# Reading mutations in a minibinder against a Dendrobium peptidase A1 domain

The target is a peptidase A1 domain-containing protein from Dendrobium: MELLRRDQERVNYIQRRVANANARLNPVGGSLFARVPVSIILSGSSSYIVNIGLGTPTKSFSLMLDTGTDLTWTQCVPCVNCYPQTNPFYDPTLSSTFNDILCNSDYCTELKKFRCSSKSTCLYMEEYLDHSSTNGSLIQDTLTFSSDTIHNFRFGCGHNNTGDFGKADGLLGLGQGAASIISQTAQFYNKVFSYCLPSGSNEIGYLELGRSVPGVKYTPMLTNPNFPSLYFLKLIAISIAGTRLAFSPTETVLDSGSSISYLPPTIYSSLRSIFQEEMINYPMAPPLDNLDTCYDLTGHSDVGVPEIVLIYDGEVTASLDGSGILYMTISSQACLAFAKTNDEVIVAVIGNMHQRRFNVVYDVGNSRIGFGSNGCN

The starting binder has 68 residues: MDLKDLSPEEQLRLFEEMREEDRREAPEAVRALREMPSGFARIQRRNRERGGEAQLLISDGNRVRLPQ

Here is the predicted structure of the unmutated complex.
């Protein structure tokens, strides 16, 4: 069965504990923890990148940090349809620890969409909310996360990758499903992780697996059966310019893979109304597609924005960093970084622009999400 | 180049079939959510076609410094 793998995992565990004992890092709540830097990448929008290692010898890959999906993937040789990425494509012929995954395995049949190749290997398809997609083979190889080595990590070897991923090598899936790094490493990191998303290009955030960060306030984490991979919480109010906009508790996805946030139409309209009052000294500009609250800031070197505070169940507050309030391209047009959902969508989505500079803790084992201020610069 | 029995065109067709099948089979709630963010994706694409990037705004409290 997996006896040799279990022995190797025990050895890897012991080795990590010895290495970490000489650092200032002590385990809290779990046996191990590991941390990698997080950087902001700006292309059409903001995305957040971590570097991980795959294969033997280890090769580095720059992946988008994404709590809104499960499958980790990178572009692979041979490629049918690929985009230029930061690092060379993953090449299974260069890794001594690469293995195929059979399509009759539980690993394959657990995928949202799979087929068998003619050689009985596992083919996958993933499509994202912005209609970008990845297709390829589900494979396994050695993961290097910080100084930790995880054998037989399952990820997508993407041969047909469509849509806008910028120069990212792929996605790191942090969701709740079986394919995620969180689920695959649960025996090492106990289904607890945290991150801080930086607000500036010279600032470095973090992604940490294996322990809770202290000094955070927790709100209940929920799971929605229609979206079992996603992390839900309840949004109960938004404070803008000191005015509390309260509403019925609204199921809300916390999604690092989205840039902007989406609010149900009535909540959005209330927020927009006060935002417009606060921005009355700036001329409005035409809508930018679904961003319909835009301003012409030509001639301004800075702008005053109202304070916006997200308020979650239990009165857990997240006062938004000012860098996330406006979305701006190279034009002088800047838009409120919120959009309304469609009428049929009753959930909200909190994107990465509204998670900046917090310690954000996903304590999955205890069904709670934590927010702490001053997480990173 | 030597990994599959299928030509590149046959592989693309297979992958597109999988994508279309997934779209048809998705539960109604999942399909509704998938339609929501299309507008922002169009903004990103238009900005990239103009050779532009999203701008990083630097905050100092409630003052936000615009790019020069």

The site is broad. The binder's first helix lies across target Arg115, Leu123 and Met125, and its second runs past target Leu129, Tyr262 and Tyr327. The tail follows target Met328 and ends in a short strand beside target Val303.

All structures and outcomes here come from computation, and no affinity has been measured. Each design is compared with the reference, meaning the best design so far.

## Design 1: D5E, A29Y, A32W

This combination is strongly disfavored by the calculation. In the second helix, Ala29 originally touches target Asn226 and Phe227, and Ala32 grazes target Glu344. Near the N-terminus, Asp5 brushes target Lys119. The mutant has no reliable pose, so its contacts cannot identify a culprit.

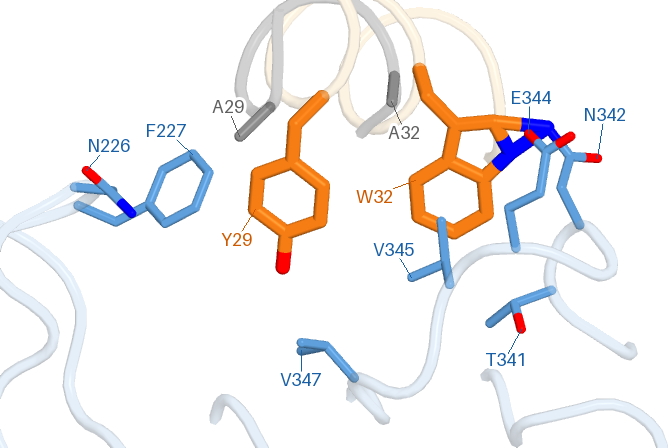
A29Y and A32W near target Phe227 and Glu344, with old side chains gray, new ones orange and target residues blue. These views use one predicted model apiece and draw its polar contacts as dashes; a bond that most other predictions lack is treated as absent in the text.

## Design 2: F15L, Q44M, L57F

Predicted binding is much weaker, again without a trustworthy pose. The mutations shrink Phe15 beside target Asn135, remove the Gln44 amide that hydrogen-bonds to target Ser45, and enlarge Leu57 against target Leu326 and Met328. The starting binder remains the reference.

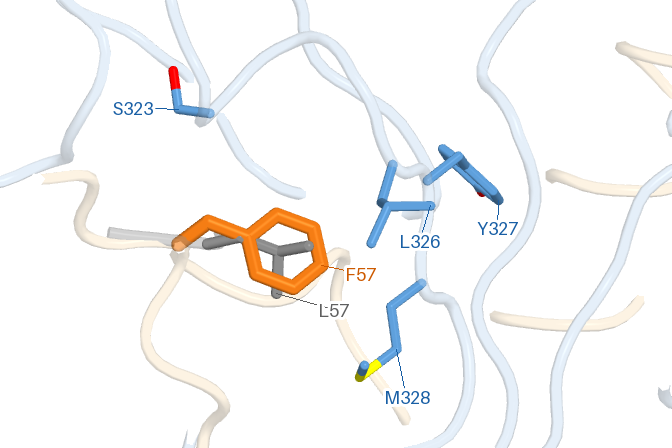
L57F beside target Leu326 and Met328.

## Design 3: M18W, P37M, E53Y

These mutations are predicted to stabilize the complex, and this design becomes the reference. Trp18 keeps methionine's contacts, including target Leu123 and Met125, and adds target Lys113. Met37 reaches beyond target Leu129 to Tyr262 and Val349, while Tyr53 adds target Leu4. Broader nonpolar packing plausibly outweighs two salt bridges lost from the first helix, though no mutation is tested alone.

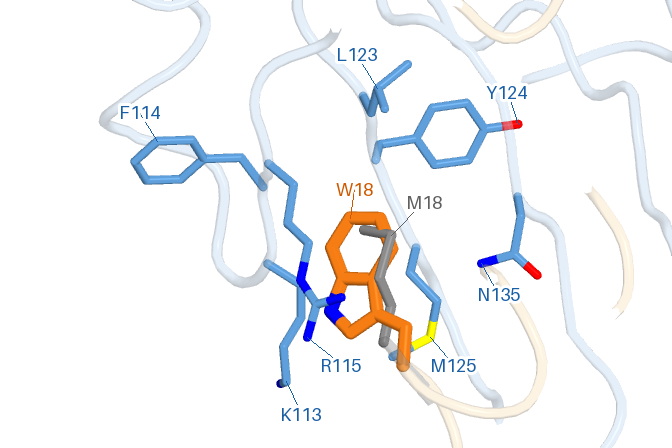
M18W among target Lys113, Arg115, Leu123 and Met125.

## Design 4: L12F, F40A, R63Y

The calculation heavily disfavors this set. Binder Phe40 fills a site lined by target Ser45, Ser259, Ile260, Leu291 and Tyr327, and alanine gives up all that packing, a likely cause. Phe12 also loses leucine's contact with target Val80, and Tyr63 cannot keep the salt bridge to target Asp302.

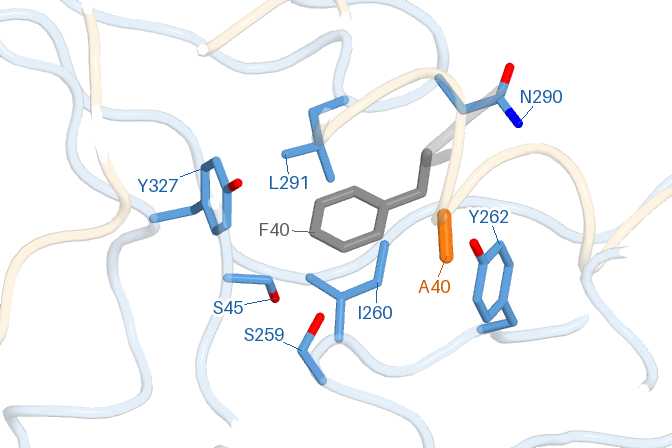
F40A amid target Ile260, Leu291 and Tyr327.

## Design 5: A29Y, N47V, R63I

Predicted binding is stronger, so all three are carried forward. Tyr29 touches target Asn226 as well as Phe227, and Val47 adds target Gly44 to the existing Thr329 contact. Ile63 packs against target Asp302 instead of pairing with its charge, so that salt bridge appears dispensable. A29Y, part of design 1, is evidently acceptable in this background.

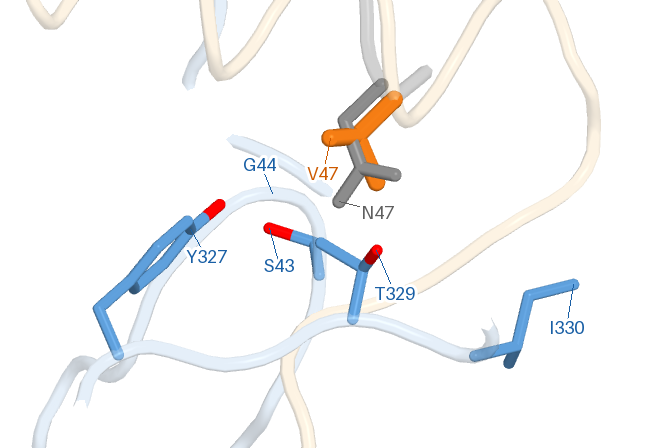
N47V near target Gly44 and Thr329.

## Design 6: E35D, A41N, Q68R

The prediction is essentially unchanged, and the reference stays. Asp35 gains a hydrogen bond to target Asn342 and Asn41 settles against target Asp130, where the old residues made only glancing contact. Terminal Arg68 finds no steady partner. Extra polar contacts may earn little here because they replace interactions with water.

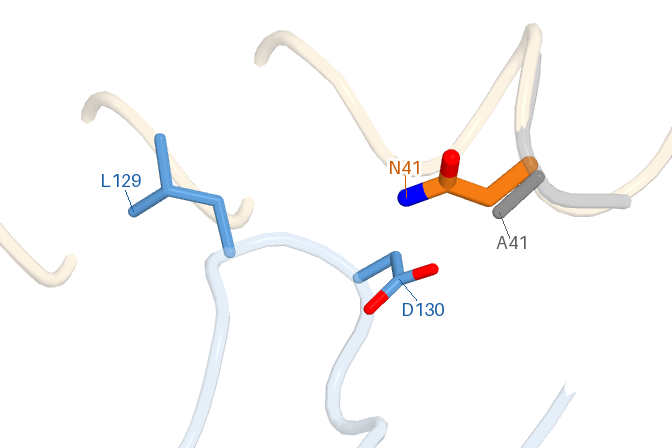
A41N beside target Leu129 and Asp130.

## Design 7: R19Y, D22W, R34V, R48E

Together these are expected to hurt badly. Tyr19 loses arginine's hydrogen bonds to target Ser133 and Asn135. Trp22, Val34 and Glu48 give up salt bridges to target Lys113, Glu127 and Asp164, respectively, and Glu48 puts a negative charge next to that aspartate. Lost charge complementarity is a reasonable explanation.

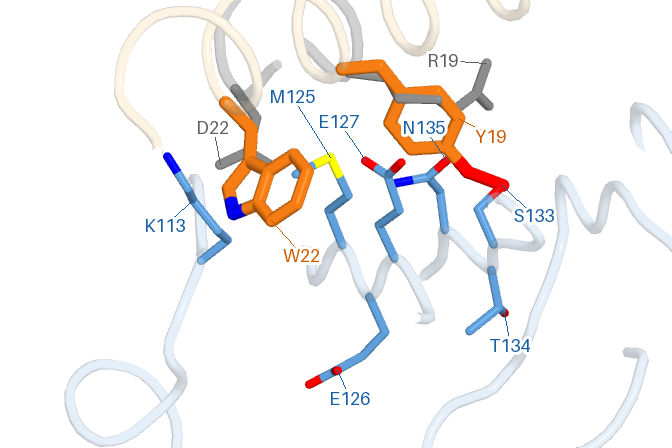
R19Y and D22W near target Lys113, Glu127 and Asn135.

## Design 8: F15L, D22N, I43V

This design is predicted to destabilize the complex. Leu15 retains phenylalanine's partners, but Asn22 trades the salt bridge with target Lys113 for a hydrogen bond to target Glu127. Val43, one carbon shorter than isoleucine, no longer reaches target Asp289 or Leu291. Either loss could contribute.

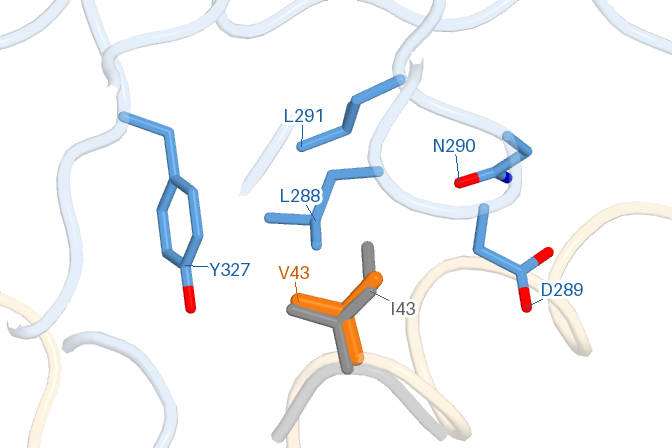
I43V near target Leu288, Leu291 and Tyr327.

## Design 9: M37W, R48Y, V64Y

Predicted binding drops sharply. Trp37 exchanges target Val349 for Asp130 and Ser258, while nearby binder Phe40 loses target Ser45 and Leu291, suggesting that the bulk disturbs the helix's seating. Tyr48 abandons the salt bridge to target Asp164. In the strand, Tyr64 keeps its backbone bond to target Val303 but loses the packing there.

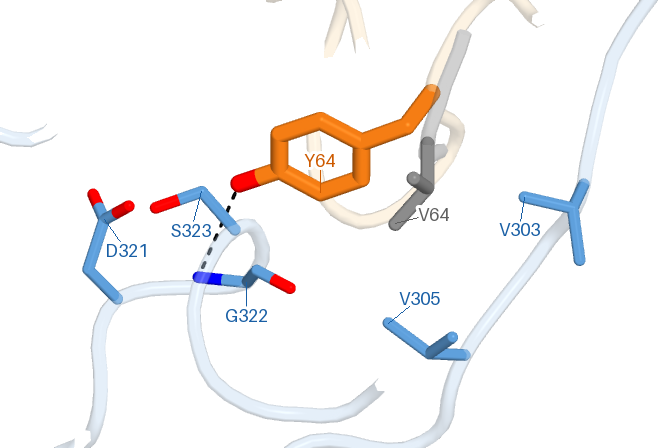
V64Y beside target Val303, Val305 and Gly322.

## Design 10: R42V, A54L, V64E

The calculation disfavors these by a wide margin. Ala54 had a backbone hydrogen bond to target Ser43 and packed against target Ser45 and Tyr327. Leu54 holds none of these, perhaps for lack of room. Glu64 loses the strand pairing with target Val303, and Val42 loses the salt bridge to target Asp289.

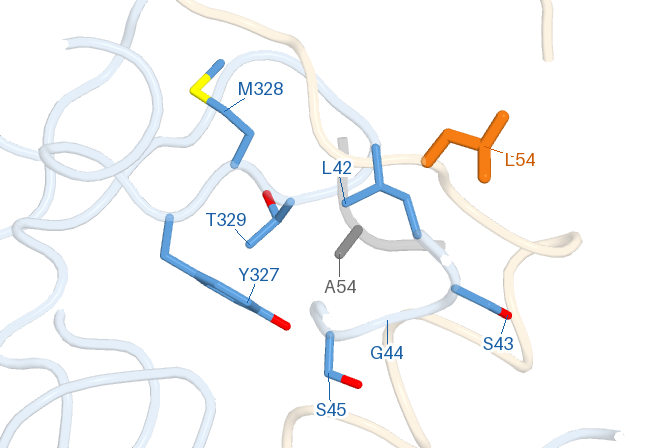
A54L near target Ser43, Ser45 and Tyr327.

## Design 11: M36Y, F40Y, L57E

This trio is predicted to destabilize the complex greatly. Tyr40 hydrogen-bonds to target Ser259 but leaves Ser45, Leu291 and Tyr327, so even an added hydroxyl may fit poorly. Tyr36 loses methionine's packing on target Tyr262 and Val345. Charged Glu57 makes no lasting contact where leucine met target Leu326 and Met328.

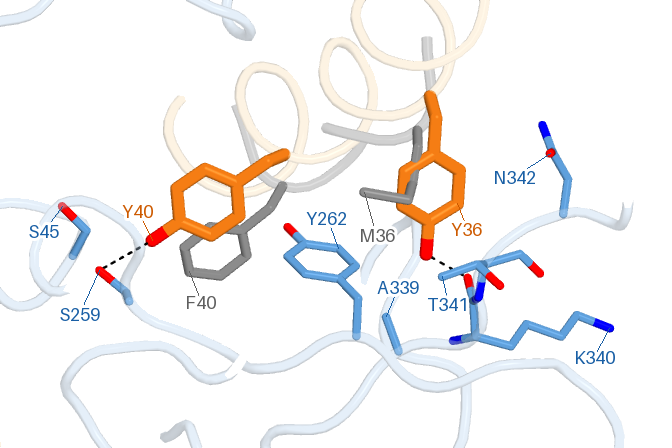
F40Y and M36Y near target Ser259, Tyr262 and Thr341.

## Design 12: R19K, R42N, G61Q

The calculation rates this about level with the reference, which is retained. Lys19 preserves a hydrogen bond to target Ser133, and Gln61, like glycine, only skims target Gly322. Asn42 gives up the salt bridge to target Asp289, suggesting that its loss was not the main problem in design 10.

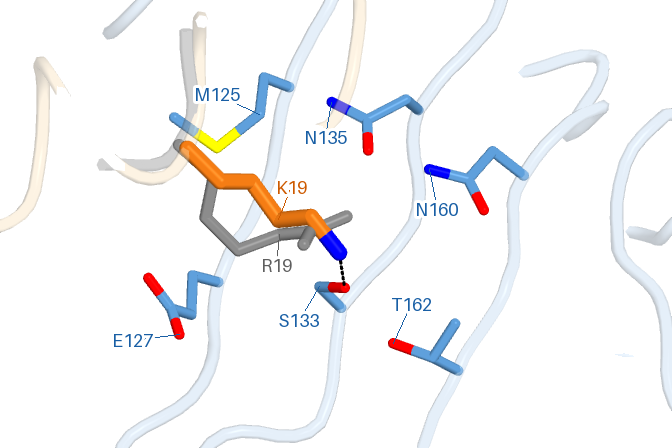
R19K near target Met125, Ser133 and Asn135.

## Design 13: M36Q, M37Q, L57S

Much weaker binding is predicted. The glutamines form new hydrogen bonds, but Gln36 loses target Val345 and Gln37 loses target Val349. Ser57 leaves target Leu326 and Met328, and binder residues 54 and 55 lose their backbone bonds to the target. Polar groups seem poor substitutes on these nonpolar surfaces.

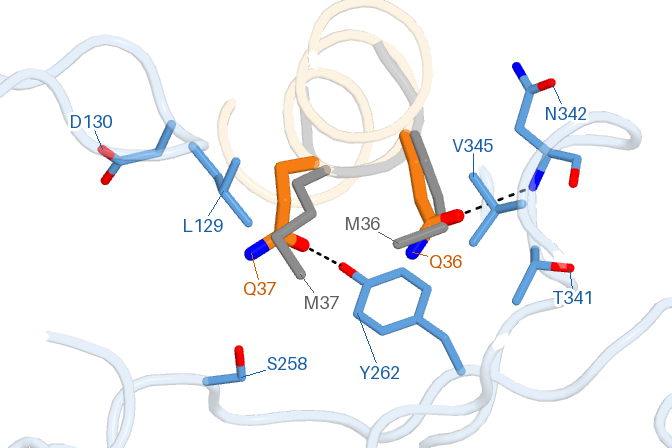
M36Q and M37Q around target Leu129, Tyr262 and Val345.

## Design 14: K4I, P8D, A32W, I58E

The calculation favors this set, making it the reference. Where lysine only brushed target Lys119, Ile4 packs against target Leu123 and His159, and binder Met1 and Leu3 now reach target Phe98. Trp32 adds packing on target Glu344, Asp8 rests on target Val80, and position 58 still has no steady contact. Anchoring the N-terminus may explain the gain, but the mutations share the credit.

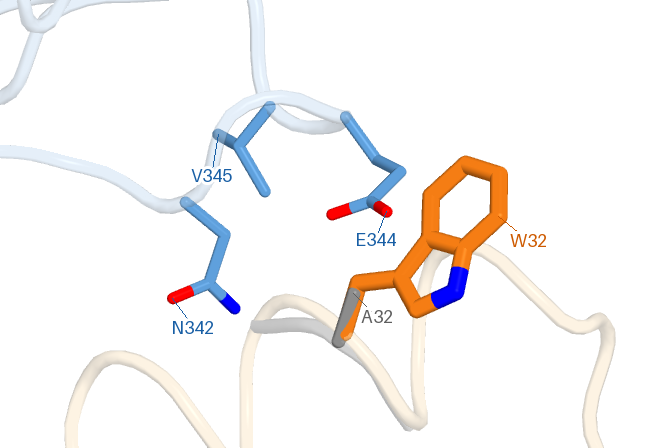
A32W beside target Asn342, Glu344 and Val345.

## Design 15: G39N, V64I, L66Q

These mutations are expected to hurt substantially. Gln66 replaces leucine's packing around target Leu297, His300 and Val303 with hydrogen bonds and a contact to target Met328, which may not repay burying an amide. Ile64 loses packing on target Val303, while Asn39, like glycine, scarcely meets the target.

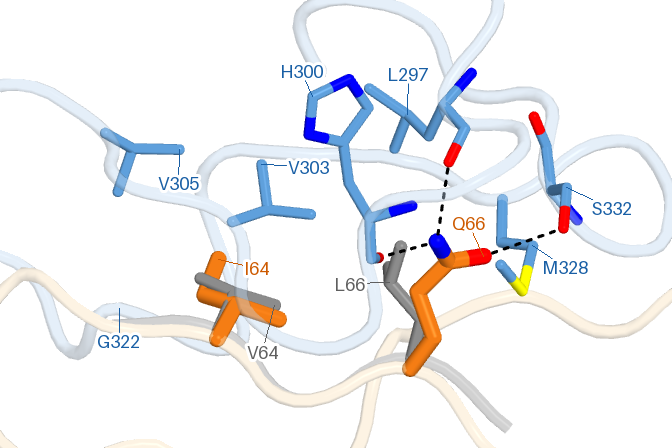
L66Q and V64I near target Leu297, His300 and Val303.

## What the target wants

The best overall is design 14, which also carries the mutations of designs 3 and 5. Its modelled interface is confident, and predicted binding is far stronger than at the start.

Final sequence: MDLIDLSDEEQLRLFEEWREEDRREAPEYVRWLREMMSGFARIQRRVRERGGYAQLLESDGNIVRLPQ

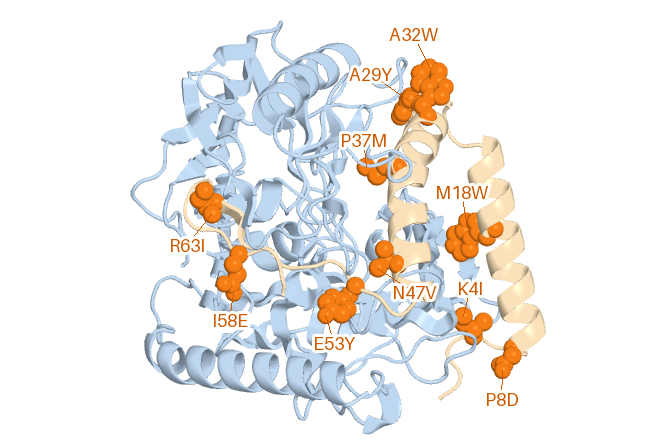
The final complex, with the target pale blue, the binder pale orange and side chains that differ from the start shown as orange spheres.

Because mutations come in groups, individual preferences are inferences. The predictions favor a closely fitted nonpolar core on the binder: Met36 and Met37 against target Tyr262, with Phe40 and Ile43 against target Leu291 and Tyr327. Along the tail, they favor small Ala54 and aliphatic Leu57, Val64 and Leu66, with backbone pairing intact. Added packing from Ile4, Trp18, Tyr29, Trp32, Val47 and Tyr53 accompanies the gains.

Among the binder's charges, the predictions favor keeping Asp22 near target Lys113, Arg34 near target Glu127 and Arg48 near target Asp164. Arg42 and Arg63 look replaceable, and position 19 accepts lysine. The changes to avoid are resizing the core side chains, making them polar for the sake of a hydrogen bond, and placing an acid beside target Asp164.